Recognizing a strand edge on a Legionella DUF3757 protein

An exposed strand edge offers a binder a row of backbone hydrogen bonds, but the side chains around it pose a harder problem. On the DUF3757 domain-containing protein from Legionella, such an edge lies among charged residues, a nonpolar patch and polar loops, each with its own chemical demands. This study followed a 78-residue minibinder through successive mutations at that site. All structures were computed, and effects on binding were estimated from a model's assessment of the interface, not measured.

Target sequence: MCNWDRIIGLALMGFSAFLQAKTYIPQCPKEINTLERIQTSPDGWETLSGIKNNYLGNVSFYSGHPKGQASLKPNRINKKKAEWKFSPHDTIYIVCHYNQTGIELTQQLPQKTKGCTVIFNPNAKGPYGFLPQKITCNQ

Starting binder: VNAEKIELDKDKGKGVFRIPRGYDEEGIKEFAEFLQYLKEESKKNDEEWEALFDWYVGIYRNRFPSEEAEEALEEVLQ

Here is the predicted structure of the unmutated complex.
């Protein structure tokens, strides 16, 4: 009875250790839905609000939390792509930027992420930049 | 441009740009000054730095969707 339970427990722990994923591709949502609200209503005015769709406009990477403001320069950038190679001791955050809003999304990348590439659609250049199509990261 | 906000690694292709997080007038001003720096660097470096400038203009416009921010950007683009 006791040896059986220990054997099963060890096998499960061993199995979990071997299931470490080699790839994780962070996904900026292509669209977020926002509800705009005025912070303070001006005297004598009524506010009319609606649901707004904000589409992904840009992707960037930071060394440390974005509040620390350490945006990483791409190692390479052109009209087709931007590439980053990360130092193995850096803690990297992805930041998703959305059109017509100051709202940004961020998450920490897995610590073992070695680099990321953002592929642009060169034919879908907005008024002020290259639209991201795909994000690929490697370990 | 404020040199303390820009760190470029001598190991080519690496660098840190200190991008302000403020969404107020001071944040707009600081980000626009950073864009001015990138524009001046793009005159010294060809296609890659021009692409870098264009890319950060996009981020600026996403973050600051205001008429004030567009006016500040127009001065950079002159």
């Amino acid at each position: 009875m006791c040896n059986w339970d220990r054997i099963i427990g060890l096998a499960l722990m061993g199995f979990s250790a071997f299931l470490q994923a080699k790839t994780y591709i962070p996904q900026c949502p292509k669209e977020i839905n926002t509800l705009e609200r005025i912070q303070t209503s001006p005297d004598g005015w009524e506010t009319l609000s609606g649901i707004k769709n904000n589409y992904l406009g840009n992707v960037s990477f930071y060394s440390g939390h974005p509040k620390g403001q350490a945006s990483l320069k791409p190692n390479r950038i052109n009209k087709k792509k931007a590439e980053w190679k990360f130092s193995p001791h850096d803690t990297i955050y992805i930041v998703c930027h959305y059109n017509q809003t100051g709202i940004e999304l961020t998450q920490q990348l897995p610590q073992k992420t070695k680099g990321c590439t953002v592929i642009f659609n060169p034919n879908a250049k907005g008024p002020y930049g290259f639209l991201p199509q795909k994000i690929t990261c490697n370990q | 441009v404020n040199a303390e906000k820009i760190e470029l690694d001598k190991d080519k292709g690496k660098g840190v740009f200190r991008i302000p997080r403020g969404y107020d007038e001071e944040g707009i001003k600081e980000f626009a000054e950073f864009l001015q720096y990138l524009k001046e660097e793009s005159k010294k470096n060809d296609e890659e730095w021009e692409a870098l400038f264009d890319w950060y203009v996009g981020i600026y416009r996403n973050r600051f969707p205001s008429e004030e921010a567009e006016e500040a950007l127009e001065e950079v683009l002159q």

In the starting model, binder residues G15, F17 and I19, in and just beyond the second strand, paired their backbones with target K73, S71 and Q69. The binder's second helix set L52 and W55 against the patch around target P74 and I77, then ran past target N58 and H97 to a salt bridge between binder R63 and target E104. Each candidate was made from the template, the best design up to that point, and all mutations were in the binder.

The first candidate, G15→E + W55→Y, ranked higher and became the template. The new glutamate kept the backbone pairing with target K73 and added a salt bridge to it. In the helix, tyrosine gave up tryptophan's contacts with target S60, P74 and F120, stayed against I77 and W84, and hydrogen-bonded to the V59 backbone. A smaller ring with a polar tip may suit this partly polar patch, although the two mutations were not separated.

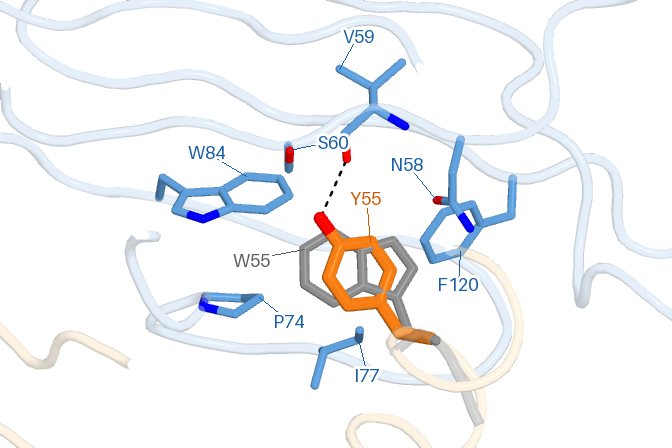
Binder W55→Y near target V59, I77 and W84, with the old side chain gray, the new one orange and target residues blue. Each close-up shows one of several predicted models, with close polar atoms joined by dashes; the text counts only contacts that most of the models share.

F17→L left predicted binding essentially unchanged, and the template stayed. Leucine, like phenylalanine, paired with the backbone of target S71 and lay against K73. In this setting, an aliphatic group could apparently cover the lysine's hydrocarbon stem as well as a ring did.

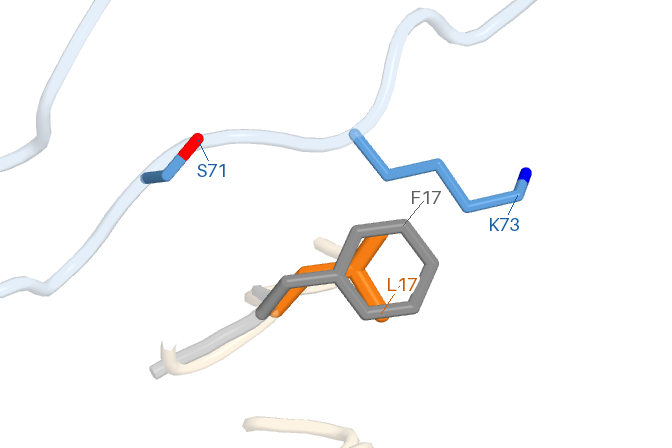
Binder F17→L beside target S71 and K73.

D54→E + Y56→H + Y60→F, all in the second helix, was predicted to stabilize the complex and was carried forward. Binder D54 had no steady contact in the template, whereas the longer glutamate reached target F130. Histidine lost the tyrosine's hydrogen bond to target S71, and position 60 made no lasting contact in either form. Binder A51 also met target F130, so better coverage of that ring is one possible explanation.

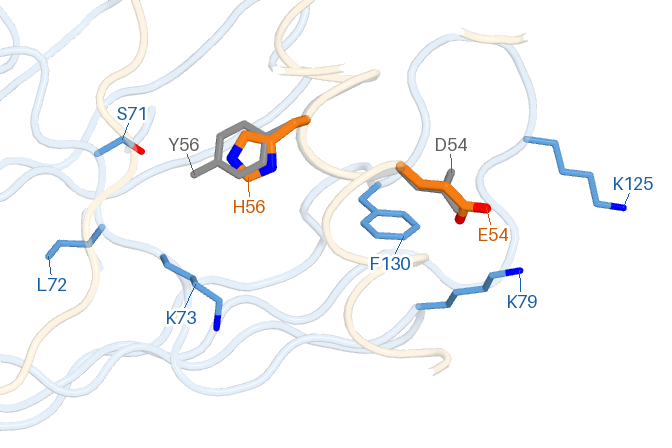
Binder D54→E and Y56→H with target S71, K125 and F130.

With V16→I + E75→K, the ranking held level, and neither mutation was kept. Isoleucine rested on target A70 as valine had, finding no new partner for its extra carbon. Binder position 75, in the third helix, stayed out of the interface with either charge.

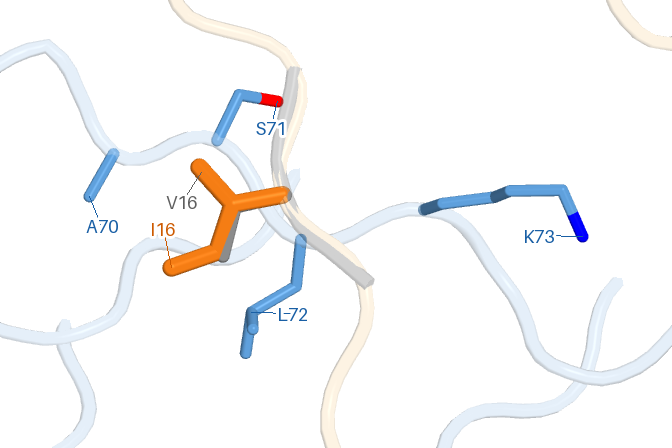
Binder V16→I beside target A70, S71 and L72.

Predicted binding was weaker for F17→Y + Y55→W. Tyrosine at binder position 17 preserved the strand contacts. The restored tryptophan spread over target S60, P74 and F120 again, but lost the hydrogen bond to the V59 backbone. Together with the first candidate, this suggested that the polar contact was worth more than broader packing, though the added hydroxyl at position 17 may also have contributed.

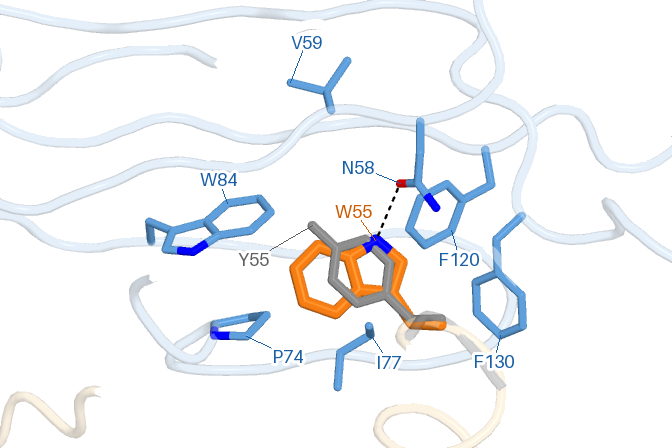
Binder Y55→W among target N58, V59, P74, W84 and F120.

F17→N + E54→K + I59→V ranked far lower. The model could not place this binder reliably, so its new contacts were unknown. The original residues had covered target K73, F130, and N58 and H97, respectively. Losing nonpolar surface on both strand and helix, while bringing a positive charge near target K125, plausibly cost too much at once.

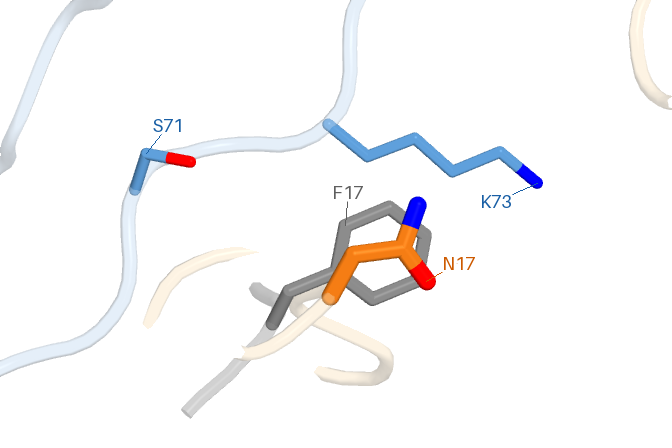
Binder F17→N with target S71 and K73.

E15→R + Y23→I was expected neither to help nor to hurt, and was not adopted. Arginine retained backbone pairing and packing with target K73 but lost the salt bridge. In the loop after the strand, isoleucine lost the tyrosine's hydrogen bonds to target G102 and E104. None of the lost interactions therefore seemed essential.

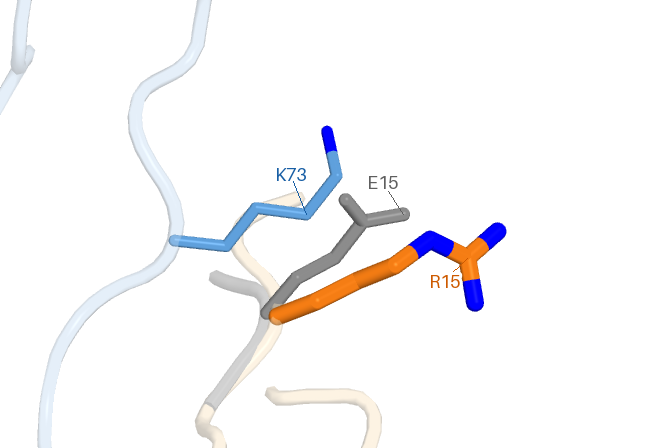
Binder E15→R next to target K73.

L52→K + N62→E was predicted to destabilize the complex greatly, and no dependable bound arrangement emerged. Binder L52 had nestled among target K73, P74 and I77, while binder N62 had lain against target G57, H97 and Y98. Burying a charge at either site would carry a desolvation cost, and the lysine might also repel target K73, but the blame could not be divided.

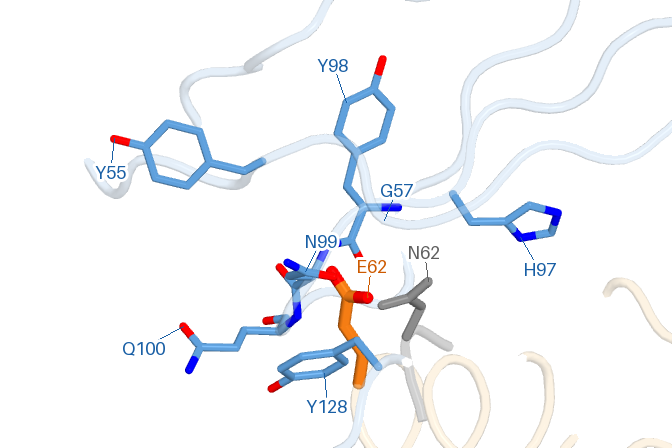
Binder N62→E, laid onto the template's pose, near target G57, H97, Y98 and N99.

I59→L + N62→S was expected to reduce affinity. Leucine touched target N58 and H97 just as isoleucine had. Serine exchanged asparagine's packing for hydrogen bonds with target Y98, N99 and Q100. Elsewhere, binder Y23 lost its bond to target E104, and binder A51 left target F130. The contacts at the mutated positions offered no clear reason for the decline.

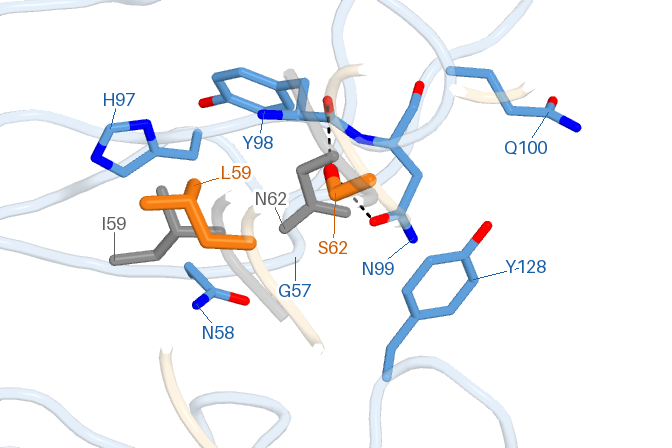
Binder I59→L and N62→S with target N58, H97, N99 and Q100.

A3→L + N62→S gave stronger predicted binding and became the template. Binder position 3 made no steady contact before or after, although binder L8 now reached target K73. Serine hydrogen-bonded to target N99, and its backbone paired with Q100 and T101 in the same loop, perhaps because a small side chain allowed a closer approach. The comparison cast suspicion on I59→L in the preceding candidate, though an indirect benefit from A3→L remained possible.

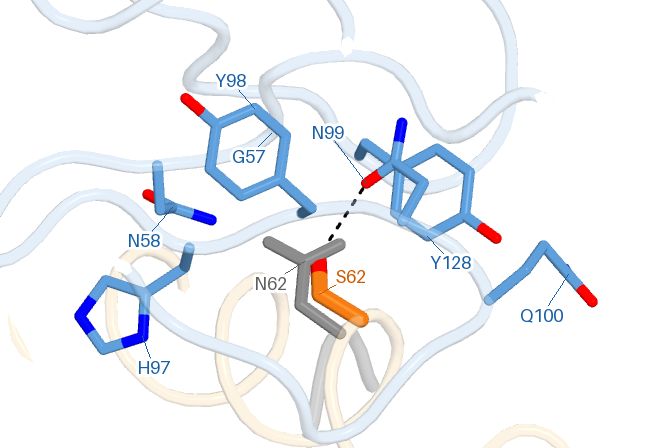
Binder N62→S beside target H97, Y98, N99 and Q100.

G22→K + Y23→L was expected to help, and both loop mutations were retained. Leucine stayed against target G102 without the tyrosine's hydrogen bond, and lysine, like the glycine before it, had no steady partner. Binder R61 also lost a hydrogen bond to target P127 and its contact with Y128. These changes did not explain the gain, which may have arisen from the conformation of the binder's loop.

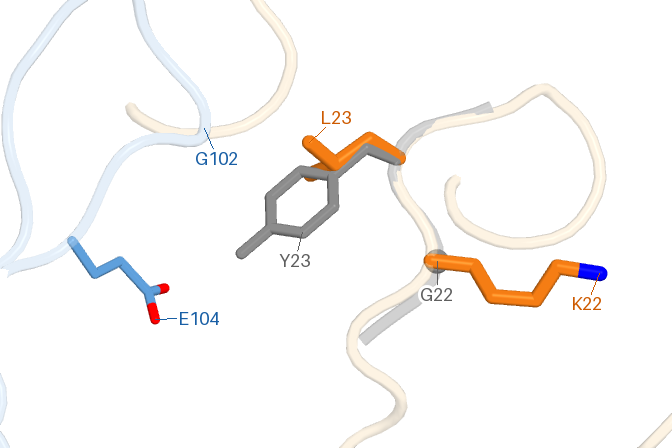
Binder G22→K and Y23→L near target G102 and E104.

I19→F + S62→H ranked lower. Isoleucine had paired with the backbone of target Q69 and leaned on S71, whereas phenylalanine only grazed Q69. Histidine kept the backbone bonds to target Q100 and T101 and added contacts with G57, Y98 and Y128, but lost the hydrogen bond to N99. Fraying at the end of the paired strand may have outweighed the added packing.

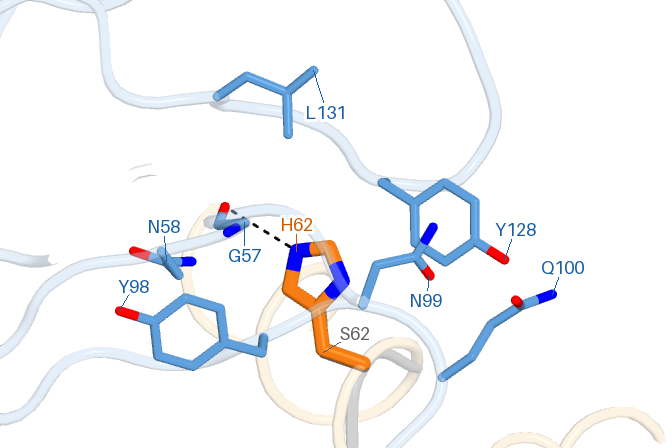
Binder S62→H among target G57, Y98, N99, Q100 and Y128.

For E4→L + F17→R + R61→M, predicted binding was much weaker. Binder position 4 remained outside the interface, and methionine at 61 touched target Y128 in place of P127. Arginine at 17 kept the strand contacts but put a positive charge against target K73, which lost its contact with binder W49. Repulsion there was a reasonable, unisolated explanation.

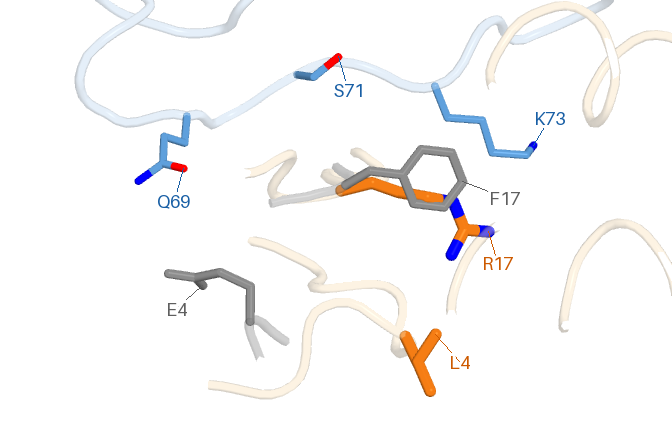
Binder F17→R and E4→L, with target Q69, S71 and K73.

L23→A + R63→Y was expected to hurt severely. Alanine no longer reached target G102. Tyrosine lay against target G102 and E104 but could not reproduce arginine's salt bridge to E104. Since binder position 23 had earlier lost its contacts without evident cost, the missing charge pair was the likelier cause.

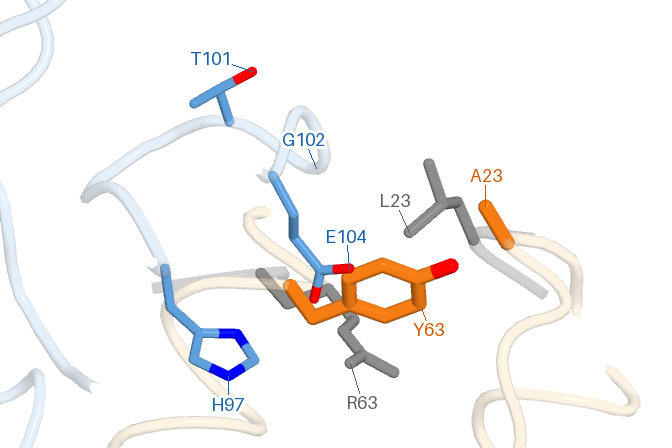
Binder L23→A and R63→Y around target G102 and E104.

K14→R + E15→I + I59→L was predicted to destabilize the complex. Arginine preserved lysine's contacts with target L72 and D90 and added a hydrogen bond to S63. Isoleucine at 15 lost the salt bridge to target K73, a loss tolerated before, and leucine at 59 still met target N58 and H97. I59→L was again a suspect, although the contacts did not single it out.

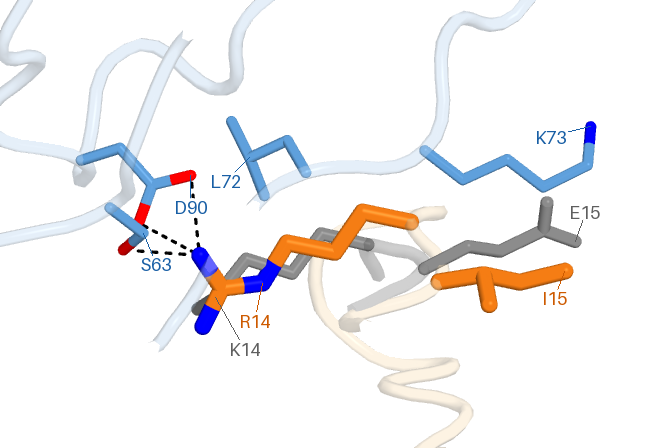
Binder K14→R and E15→I with target S63, L72, K73 and D90.

D9→E was expected to enhance affinity and entered the template. Neither side chain at this position in the binder's first strand engaged the target steadily. Farther away, binder R61 regained its hydrogen bond to the target P127 backbone and its contact with Y128, while binder R21 left target Q69. The benefit was presumably indirect, and its mechanism was unclear.

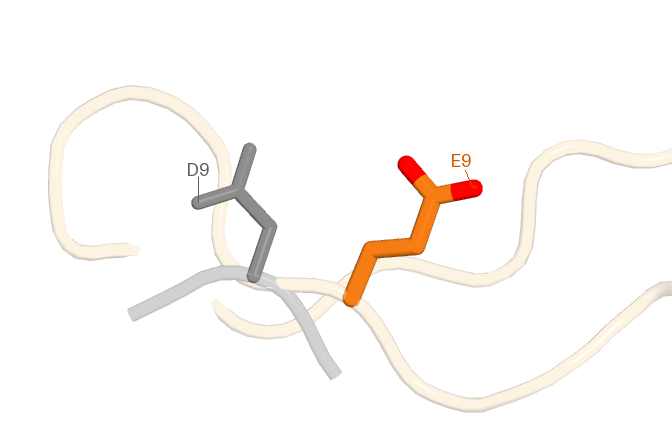
Binder D9→E, with no target residue close enough to be drawn.

The pair F17→L + I59→L ranked much lower. Leucine at 17 kept its backbone bond to target S71 but no longer covered K73, and leucine at 59 kept target H97 but lost N58. Binder I19 also came away from target Q69 and S71. F17→L alone had been neutral on an earlier template, so its tolerance may have depended on the surrounding residues, including the β-branched isoleucine at 59.

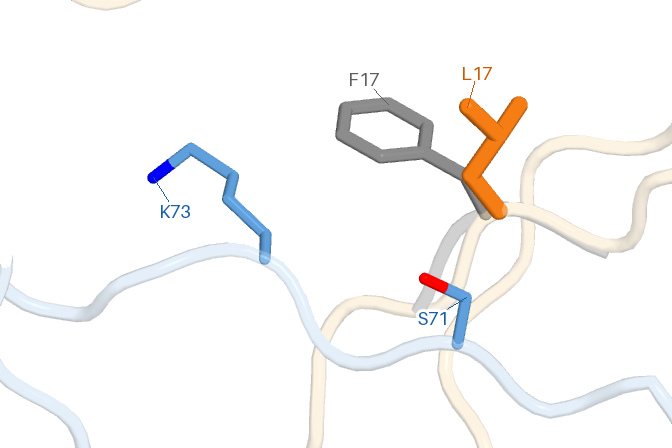
Binder F17→L alongside target S71 and K73.

V16→I + F17→L + R18→Y was expected to reduce affinity sharply. Binder position 16 kept target A70 but lost S71, while position 17 held its contacts. Tyrosine lay on target Q69 and A70 without arginine's hydrogen bond to the G68 backbone. Earlier tolerance of the first two mutations pointed toward R18→Y, although changing three adjacent strand residues might itself have disturbed the fit.

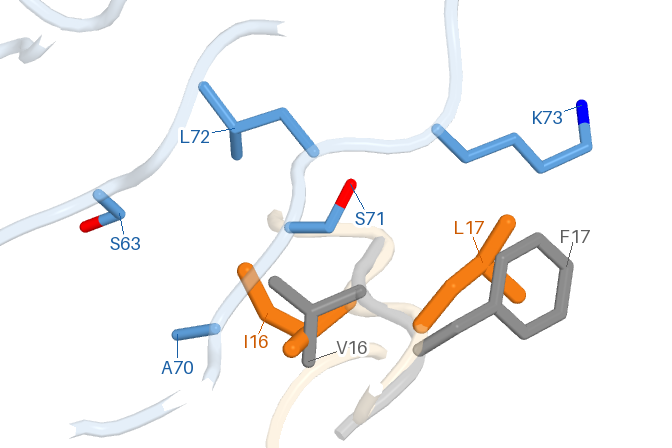
Binder V16→I and F17→L along target A70, S71 and K73.

E15→D made no appreciable difference to predicted binding and was not kept. The shorter aspartate maintained backbone pairing and packing with target K73 but formed no salt bridge. This single mutation gave the clearest sign that the charge pair contributed little.

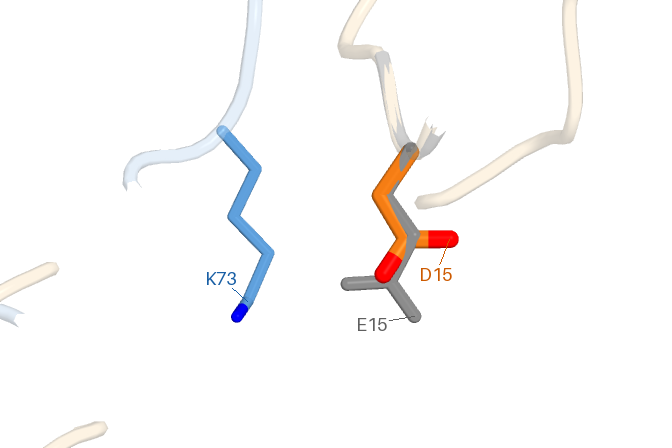
Binder E15→D next to target K73.

The best design was the template established by D9→E, which ranked far higher than the starting binder. It carried A3→L + D9→E + G15→E + G22→K + Y23→L + D54→E + W55→Y + Y56→H + Y60→F + N62→S.

Final binder: VNLEKIELEKDKGKEVFRIPRKLDEEGIKEFAEFLQYLKEESKKNDEEWEALFEYHVGIFRSRFPSEEAEEALEEVLQ

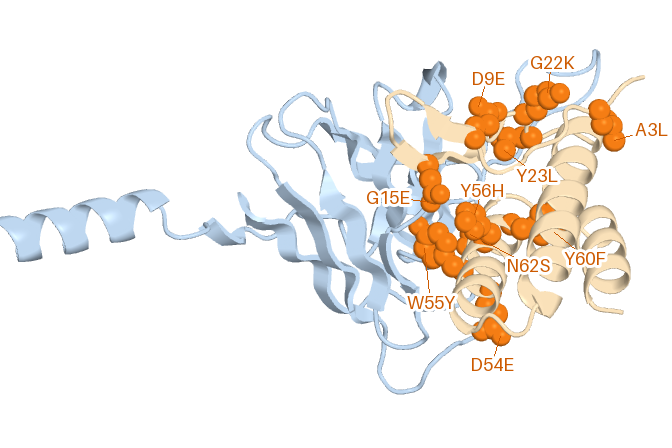
The final complex, with the target pale blue, the binder pale orange and side chains that differ from the start as orange spheres.

Overall, the predictions favored a binder that paired its backbone at positions 15, 17 and 19 with target K73, S71 and Q69. Along that stretch of the binder, phenylalanine was the most dependable choice at 17, with arginine at 18 to reach the target backbone and isoleucine at 19, while position 15 accepted either charge. On the binder's helix, they favored nonpolar leucine at 52, glutamate at 54 beside target F130 and K125, tyrosine at 55 bonded to the target V59 backbone, and isoleucine at 59. A small polar serine at 62 suited the target loop from N99 to T101, and positively charged arginine at 63 suited target E104.

The predictions disfavored candidates with asparagine or arginine at binder position 17, new charges at 52 and 62, a replacement for isoleucine at 59, or an aromatic ring at 18, 19 or 63. These warnings came from combined mutations, so each is an inference. Larger side chains that touched more of the target were no assurance of stronger predicted binding, particularly when a hydrogen bond to the target backbone was lost along the way.